The target is a DUF2158 domain-containing protein from Bacteroidota, and the sequence shown may be just one domain of it. The site examined here spans strands, helices and the loops between them.

Target sequence: MQYKAGDKVQLISGGPEMTVKGVLGTDELTKMENFALRNSGGSDGDVYCQWFNGTKLEGGVFKPKMLKKLE

The binder is an antibody Fv, and it starts as: VH: EVQLVESGGGLVKPGGSLKLSCAASGFNFEYFGMSWVRQSPEKRLEWVATIEPFDGEPYYPDSVKGRFTISRDNAKNTLYLQMSSLRSDDTAIYYCTRYDQIFRGLDYWGQGTILTVSS VL: DIVVTQSPKFMSTSAGDRVSITCKARQDYFNFFNWYQQKPGQSPKLLIYRTDNRYTGVPDRFTGSGSGTDFTLTISSVQSEDVADYFCQQSGGGRFTFGAGTKLELK

Structure prediction before any mutation:
């Protein structure tokens, strides 16, 4: 299991520090979250991450190969 | 600074072929998706190809599928668009663009290269 | 295929006016709607991403809004430098569909 909920990550291309919310297809995400993210183009095994843009919480799914863990 | 510079446009007869190039600099090219977007003489924008980062899964709309091929050379920081079976309605300015996964959008655009398909 | 309908096609307004441009998607895509500005003689520039986020350097007078299939770009007080073509774009899975564009002019 490469990523888990709570991990701090960043895109390898750069960008904000993000927090892993969960991996698609696991119980780290609710049934409704899994459904919505799959319908938005996510695939099981993709990593749902959240980050702040100012005060606004944003989220997205990313392939594991596009992420790196932050220490 | 991020720069995208297209080249290879020109005048081509219907049925002809042409290959466009885009030189990228100022960012880790391999880590970004790249796209081609064209703008017709009527100023309509149309997406024509995307290639994913790294090994590069390509995507095309039906209007160009089978005639256009997007490719990338990550060692040379260069994006390509090979066009064949060209038609008059392919006449446009062709922009090289960078796709950003955070923005879900095309955050950098080149200045474009002009393709004219005419008898 | 996805079709994005943008209106109006043409808008003539006065400096300081509030204007709105609308786009309607034929299929519901999860909040991946962008807006681009193209000033005369220039390439398009990203203006608003993911419905309502201003790209770097975009003035506060530009506001994106919408949900489901209906999306709006609002300019709260039009300035002379806002004379441009505006395009909405539905983004999904590396595929993009642009609206037909709106030309904004000042009287």
């Amino acid at each position: 299991m490469q990523y888990k909920a709570g991990d701090k990550v960043q895109l390898i291309s750069g960008g904000p520090e993000m927090t892993v919310k969960g991996v698609l297809g696991t119980d780290e995400l609710t049934k409704m979250e899994n459904f919505a993210l799959r319908n938005s183009g996510g695939s099981d095994g993709d990593v749902y991450c959240q980050w702040f843009n100012g005060t606004k919480l944003e989220g997205g799914v990313f392939k594991p190969k596009m992420l790196k863990k932050l220490e | 600074e991020v720069q995208l510079v297209e080249s290879g446009g020109g005048l081509v007869k219907p049925g002809g072929s042409l290959k466009l190039s885009c030189a990228a600099s100022g960012f880790n090219f391999e880590y970004f998706g790249m796209s081609w977007v064209r703008q017709s003489p009527e100023k309509r924008l149309e997406w024509v190809a995307t290639i994913e980062p790294f090994d590069g899964e390509p995507y095309y709309p039906d209007s160009v599928k089978g005639r256009f091929t997007i490719s990338r050379d990550n060692a040379k920081n260069t994006l390509y668009l090979q066009m064949s079976s060209l038609r008059s309605d392919d006449t446009a300015i062709y922009y090289c663009t960078r796709y950003d996964q955070i923005f879900r959008g095309l955050d950098y655009w080149g200045q474009g290269t002009i393709l004219t398909v005419s008898s | 295929d996805i079709v994005v309908t943008q209106s109006p096609k043409f808008m003539s307004t006065s400096a300081g006016d509030r204007v709105s441009i609308t786009c309607k998607a034929r299929q519901d895509y999860f909040n991946f709607f962008n807006w681009y500005q193209q000033k005369p003689g220039q390439s398009p520039k990203l203006l608003i991403y993911r419905t309502d986020n201003r790209y770097t350097g975009v003035p506060d007078r530009f506001t994106g809004s919408g949900s489901g299939t209906d999306f709006t770009l609002t300019i709260s007080s039009v300035q002379s430098e806002d004379v441009a073509d505006y395009f909405c774009q539905q983004s999904g899975g590396g595929r993009f569909t642009f609206g037909a564009g709106t030309k904004l002019e000042l009287k």

All structures and binding effects below come from computation, with nothing measured. Binder residues are marked HC (heavy chain) or LC (light chain) and numbered sequentially along each chain; unmarked residues are the target's. Each mutant is made from and compared with the parent sequence, the best design so far, which only an improved mutant replaces.

Would HC Q101->H/LC G92->Y make the antibody bind any differently from the starting design?

Prediction: Yes, more strongly, and this mutant becomes the parent sequence. The starting design has no reliable placement on the target. Now HC H101 in CDR-H3 rests against F62 and M66, and LC Y92 in CDR-L3 covers S40 and G41. Both rings plausibly supply broad packing surfaces, though their contributions cannot be separated.

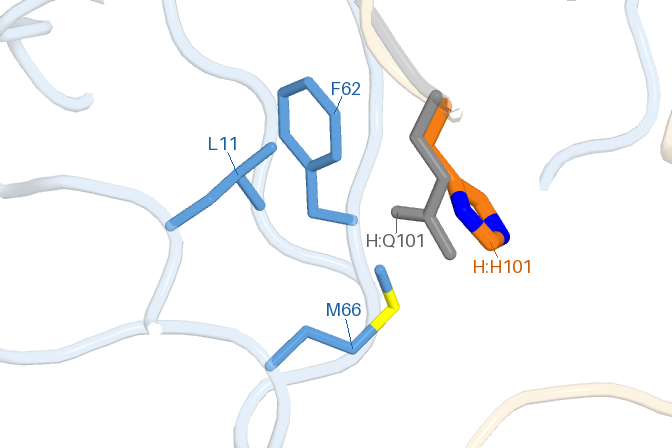
HC Q101->H near L11, F62 and M66, with the old side chain gray, the new one orange and target residues blue. These views use one predicted model apiece and draw its polar contacts as dashes; the discussion ignores those that don't recur across predictions.

Before HC F54->E/LC G93->S goes on an order sheet, does it hurt binding?

Prediction: Yes, binding suffers badly. In the parent sequence, HC F54 in CDR-H2 lies against K65 and M66, while LC G93 grazes S40 and G41. The mutant has no dependable pose. Glutamate may be a poor replacement for a ring beside methionine, but the serine could also contribute.

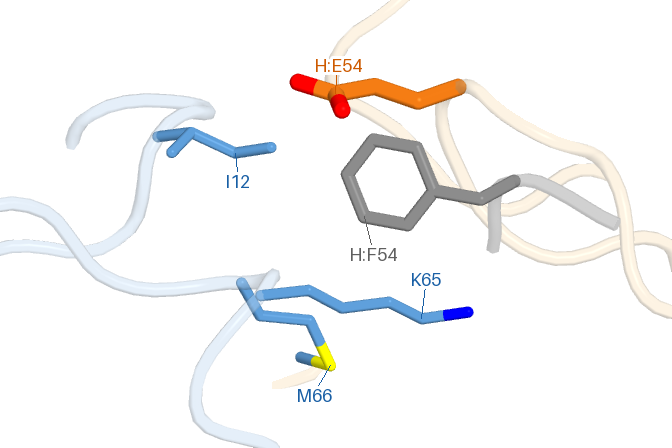
HC F54->E with I12, K65 and M66.

How does HC Y31->W/LC Y29->N/LC G93->F change affinity?

Prediction: It probably lowers it. HC Y31 in CDR-H1 normally leans on I12 and S13, and LC Y29 in CDR-L1 and LC G93 both brush S40. The mutant cannot be placed with confidence, so the contacts do not single out a cause.

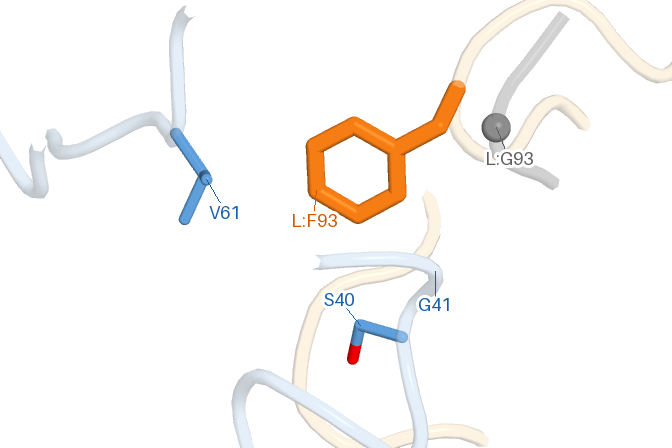
LC G93->F with S40, G41 and V61.

What is the effect of HC F32->Y/LC D52->S on recognition of the target?

Prediction: Recognition looks essentially the same. Either ring at HC 32 sits against S13. In CDR-L2, serine trades the salt bridge from LC D52 to K56 for a hydrogen bond, suggesting that a neutral polar partner can serve this lysine.

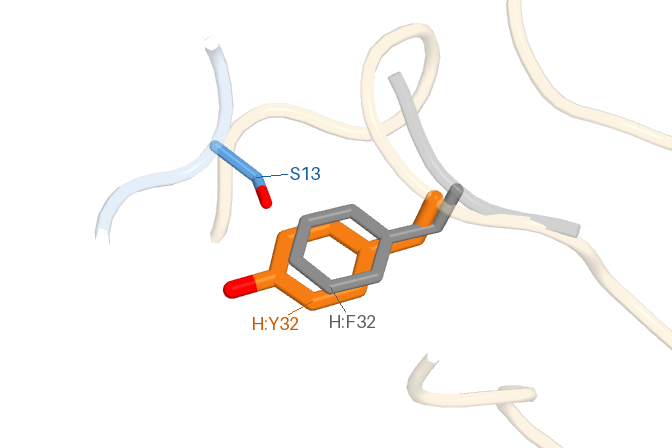
HC F32->Y beside S13.

Would HC Y31->S/LC Y49->F/LC D52->S bind any differently from the parent sequence?

Prediction: Yes, far more weakly, with no trustworthy pose. LC D52->S is tolerated in the previous mutant, and framework residue LC Y49 has no steady target contact to lose. Suspicion therefore falls on removing the HC Y31 ring from I12 and S13, although that substitution is not tested alone.

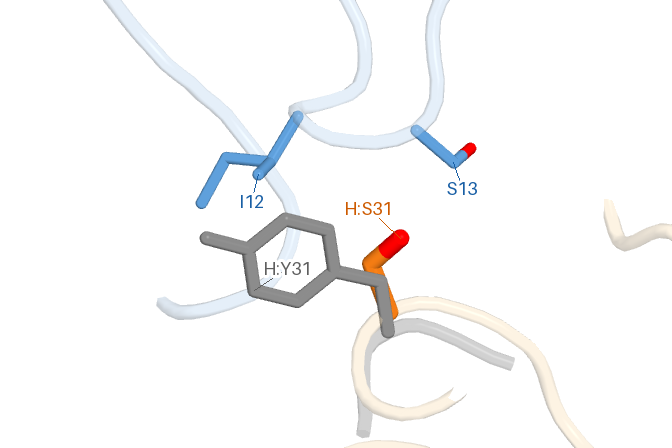
HC Y31->S with I12 and S13.

Is binding harmed by HC P53->A/LC F30->L?

Prediction: No, the pair is essentially neutral. HC P53 sits against M66, whereas the smaller alanine only skims K65 and M66. Leucine at LC 30 reaches A36 and S40, where phenylalanine has no lasting contact, and LC N53 gains a hydrogen bond to E58. Gains and losses may cancel.

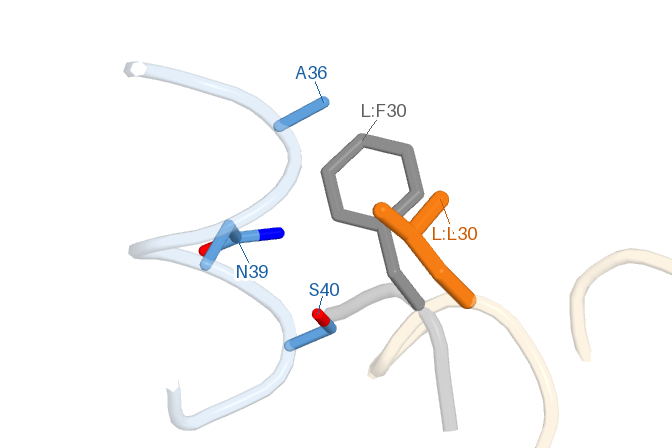
LC F30->L with A36, N39 and S40.

What does LC F30->L/LC R50->N do to affinity?

Prediction: It probably leaves it unchanged. LC L30 again meets A36 and S40. LC R50 lies against W51, forms a salt bridge with E58 and hydrogen-bonds to the G59 backbone; the shorter asparagine hardly reaches E58. New hydrogen bonds may compensate: HC R104 to the G59 backbone, LC Y49 to the target's N53, and LC N53 to E58.

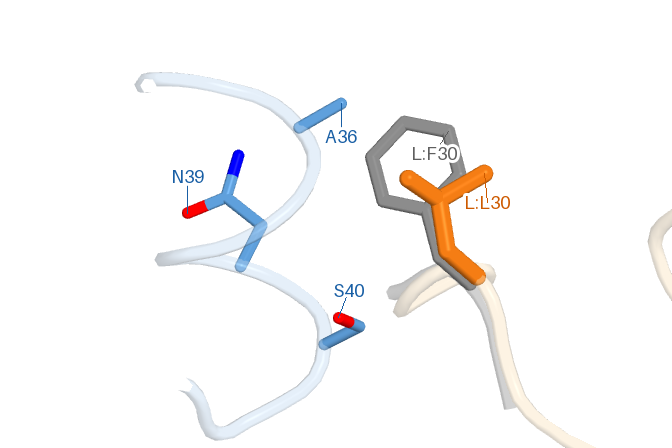
LC F30->L alongside A36, N39 and S40.

How well is the target recognised after HC Y31->E/LC Y29->P?

Prediction: Recognition suffers greatly, and no convincing pose remains. The mutant gives up the tyrosine against I12 and S13 and the one grazing S40. Lost ring packing could be responsible, as could proline, which restricts the CDR-L1 backbone and removes its amide hydrogen at that position.

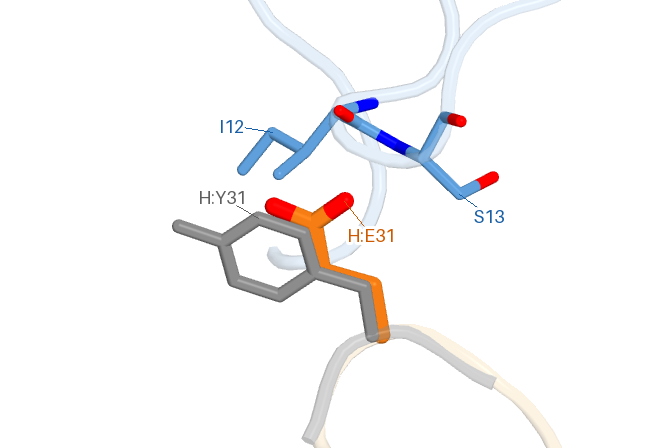
HC Y31->E, overlaid on the parent's pose, with I12 and S13.

Would HC Y31->Q/LC Y29->S alter how the antibody binds?

Prediction: Yes, it binds far more weakly and has no settled placement. The same tyrosines, beside I12 and S13 and beside S40, give way to neutral polar residues. Charge and proline are thus not needed for the loss, which suggests that this parent sequence relies on at least one of the rings.

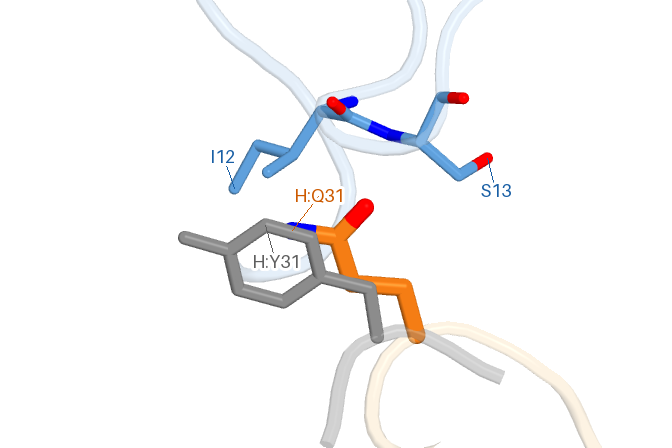
HC Y31->Q with I12 and S13.

Would ordering HC F32->Y/LC R50->G/LC Y92->Q mean sacrificing binding?

Prediction: No, it is essentially neutral. HC Y32 keeps the S13 contact. Glycine at LC 50 abandons W51, E58 and G59 and only just reaches K56, so the arginine seems dispensable here. Glutamine at LC 92 loses tyrosine's G41 contact but stays against S40 and hydrogen-bonds to the N39 backbone.

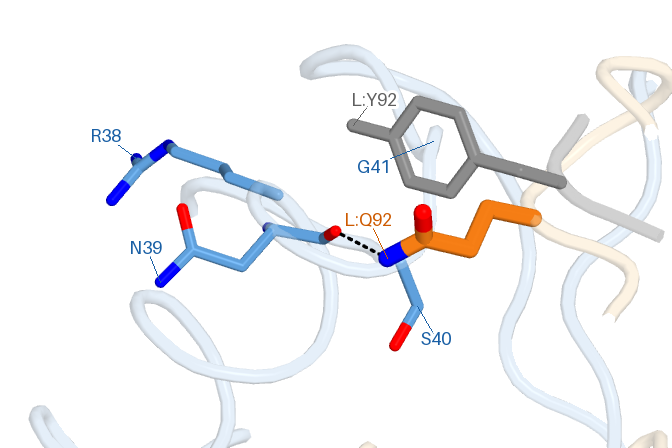
LC Y92->Q with R38, N39, S40 and G41.

How does affinity respond to LC F30->L/LC F32->P/LC G93->R?

Prediction: It probably rises sharply, and this mutant becomes the parent sequence. Where glycine only grazes S40 and G41, LC R93 lies along G41, hydrogen-bonds to its backbone and to S43, and forms a salt bridge with D46, despite the like charge of K63 nearby. LC L30 meets A36, while LC 32 has no steady contact before or after. Elsewhere, HC D55 pairs with K63, the LC D28 backbone bonds to N39, and LC N31 meets S40. Arginine's reach and charge offer the likeliest explanation, but proline may help by shaping CDR-L1.

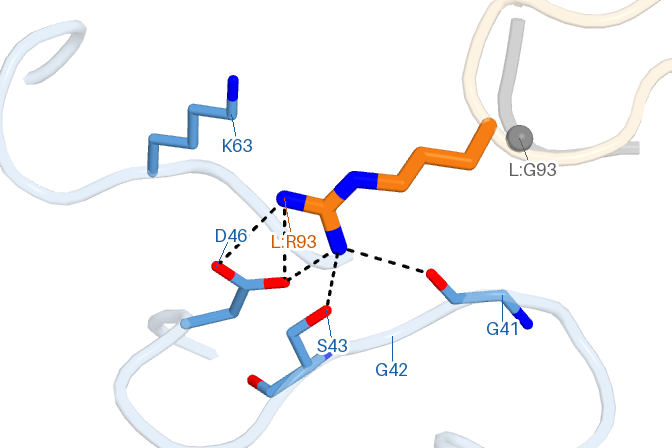
LC G93->R with G41, G42, S43, D46 and K63.

What happens to recognition with HC Y31->E/LC T51->I?

Prediction: It looks essentially the same. Glutamate keeps tyrosine's contacts with I12 and S13, so the ring is not indispensable, perhaps because this parent is better anchored elsewhere. Neither residue at LC 51 steadily touches the target. HC E52 meets K63, and LC R26 and LC D28 hydrogen-bond to the N39 backbone and S40, respectively. The HC D55 salt bridge, the LC D28 backbone bond and the LC L30 contact with A36 disappear.

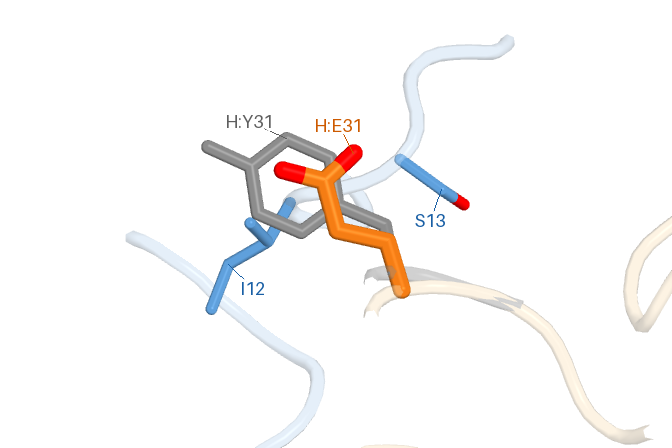
HC Y31->E with I12 and S13.

Would HC G56->D/LC T51->I bind differently from the parent sequence?

Prediction: Yes, much more strongly, and it becomes the parent sequence. Neither position makes steady target contact before or after, so the effect appears indirect. HC E52 gains a salt bridge to K63, and the previous mutant's LC R26 and LC D28 hydrogen bonds recur. The LC D28 backbone bond goes, LC L30 leaves A36 and LC N31 leaves S40. Aspartate may reshape CDR-H2 or make it more attractive to K63, but the contacts do not fully explain the gain.

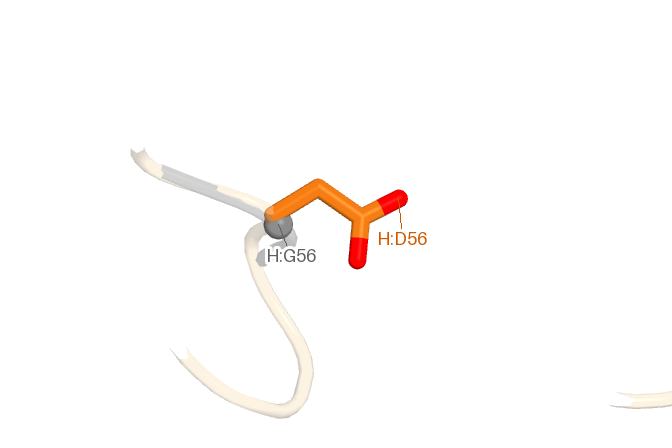
HC G56->D, with no target residue close enough to be drawn.

Before LC Y29->L/LC L30->W/LC N53->Y is ordered, does it hurt binding?

Prediction: Yes, binding suffers. In this parent, LC Y29 rests on A36 and L37 and its backbone bonds to S40; leucine preserves all of that. Tryptophan at LC 30 keeps L37 but exchanges S40, G60 and V61 for Y48 and G59, perhaps too bulky for leucine's niche. Tyrosine at LC 53 loses the hydrogen bond to the target's N53, instead lying against N53, K56 and E58 and bonding to E58. No single substitution can be blamed.

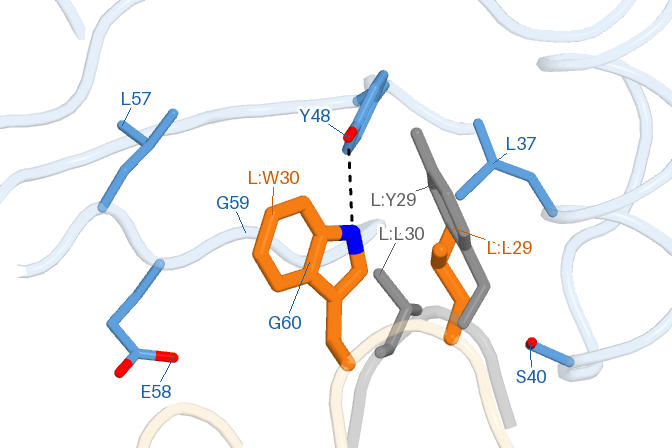
LC L30->W/LC Y29->L with L37, S40, Y48, G59 and G60.

How does HC I102->P/LC R50->W change affinity?

Prediction: It probably lowers it drastically, leaving no credible pose. HC I102 nestles among L11, P16, W51 and F62, a hydrophobic patch that proline may fill poorly while also constraining CDR-H3. Tryptophan cannot reproduce the LC R50 salt bridge to E58. Since smaller residues are tolerated at LC 50 in an earlier parent, added bulk there or the proline is the more plausible cause.

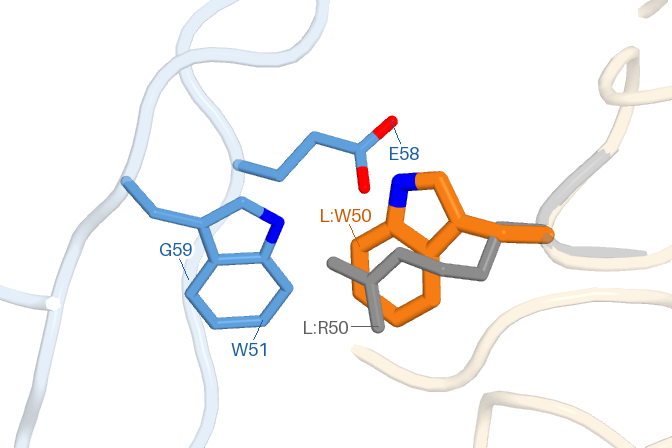
LC R50->W, overlaid on the parent's pose, with W51, E58 and G59.

The best design overall carries HC G56->D/HC Q101->H and LC F30->L/LC F32->P/LC T51->I/LC G92->Y/LC G93->R. It has a confidently modelled interface and is predicted to bind far better than the starting design.

Final sequence: VH: EVQLVESGGGLVKPGGSLKLSCAASGFNFEYFGMSWVRQSPEKRLEWVATIEPFDDEPYYPDSVKGRFTISRDNAKNTLYLQMSSLRSDDTAIYYCTRYDHIFRGLDYWGQGTILTVSS VL: DIVVTQSPKFMSTSAGDRVSITCKARQDYLNPFNWYQQKPGQSPKLLIYRIDNRYTGVPDRFTGSGSGTDFTLTISSVQSEDVADYFCQQSYRGRFTFGAGTKLELK

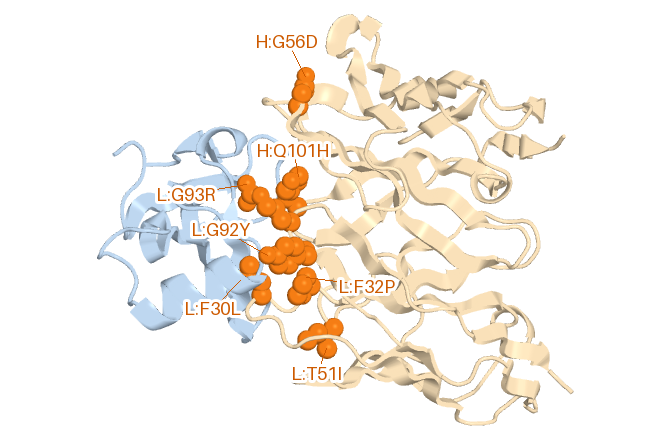
The final complex, with the target pale blue, the binder pale orange and side chains that differ from the start as orange spheres.

For this target, the predictions favor hydrophobic and ring-shaped side chains over the surface formed by L11, I12, P16, W51, F62 and M66, supplied by HC F54, HC H101 and HC I102. They favor acidic partners for K63, at HC 52, HC 55 and HC 57, and a long, positive side chain at LC 93 reaching D46. Around A36 to G41, they favor leucine at LC 30, tyrosine or glutamine at LC 92, and hydrogen bonds from LC R26 and LC D28. The salt bridges from LC R50 and LC D52 look more replaceable.

With the caveat that every substitution comes in combination, the predictions argue against glutamate at HC 54, proline at HC 102, tryptophan at LC 30 or LC 50, and replacing the HC 31 and LC 29 tyrosines before the rest of the interface is well anchored.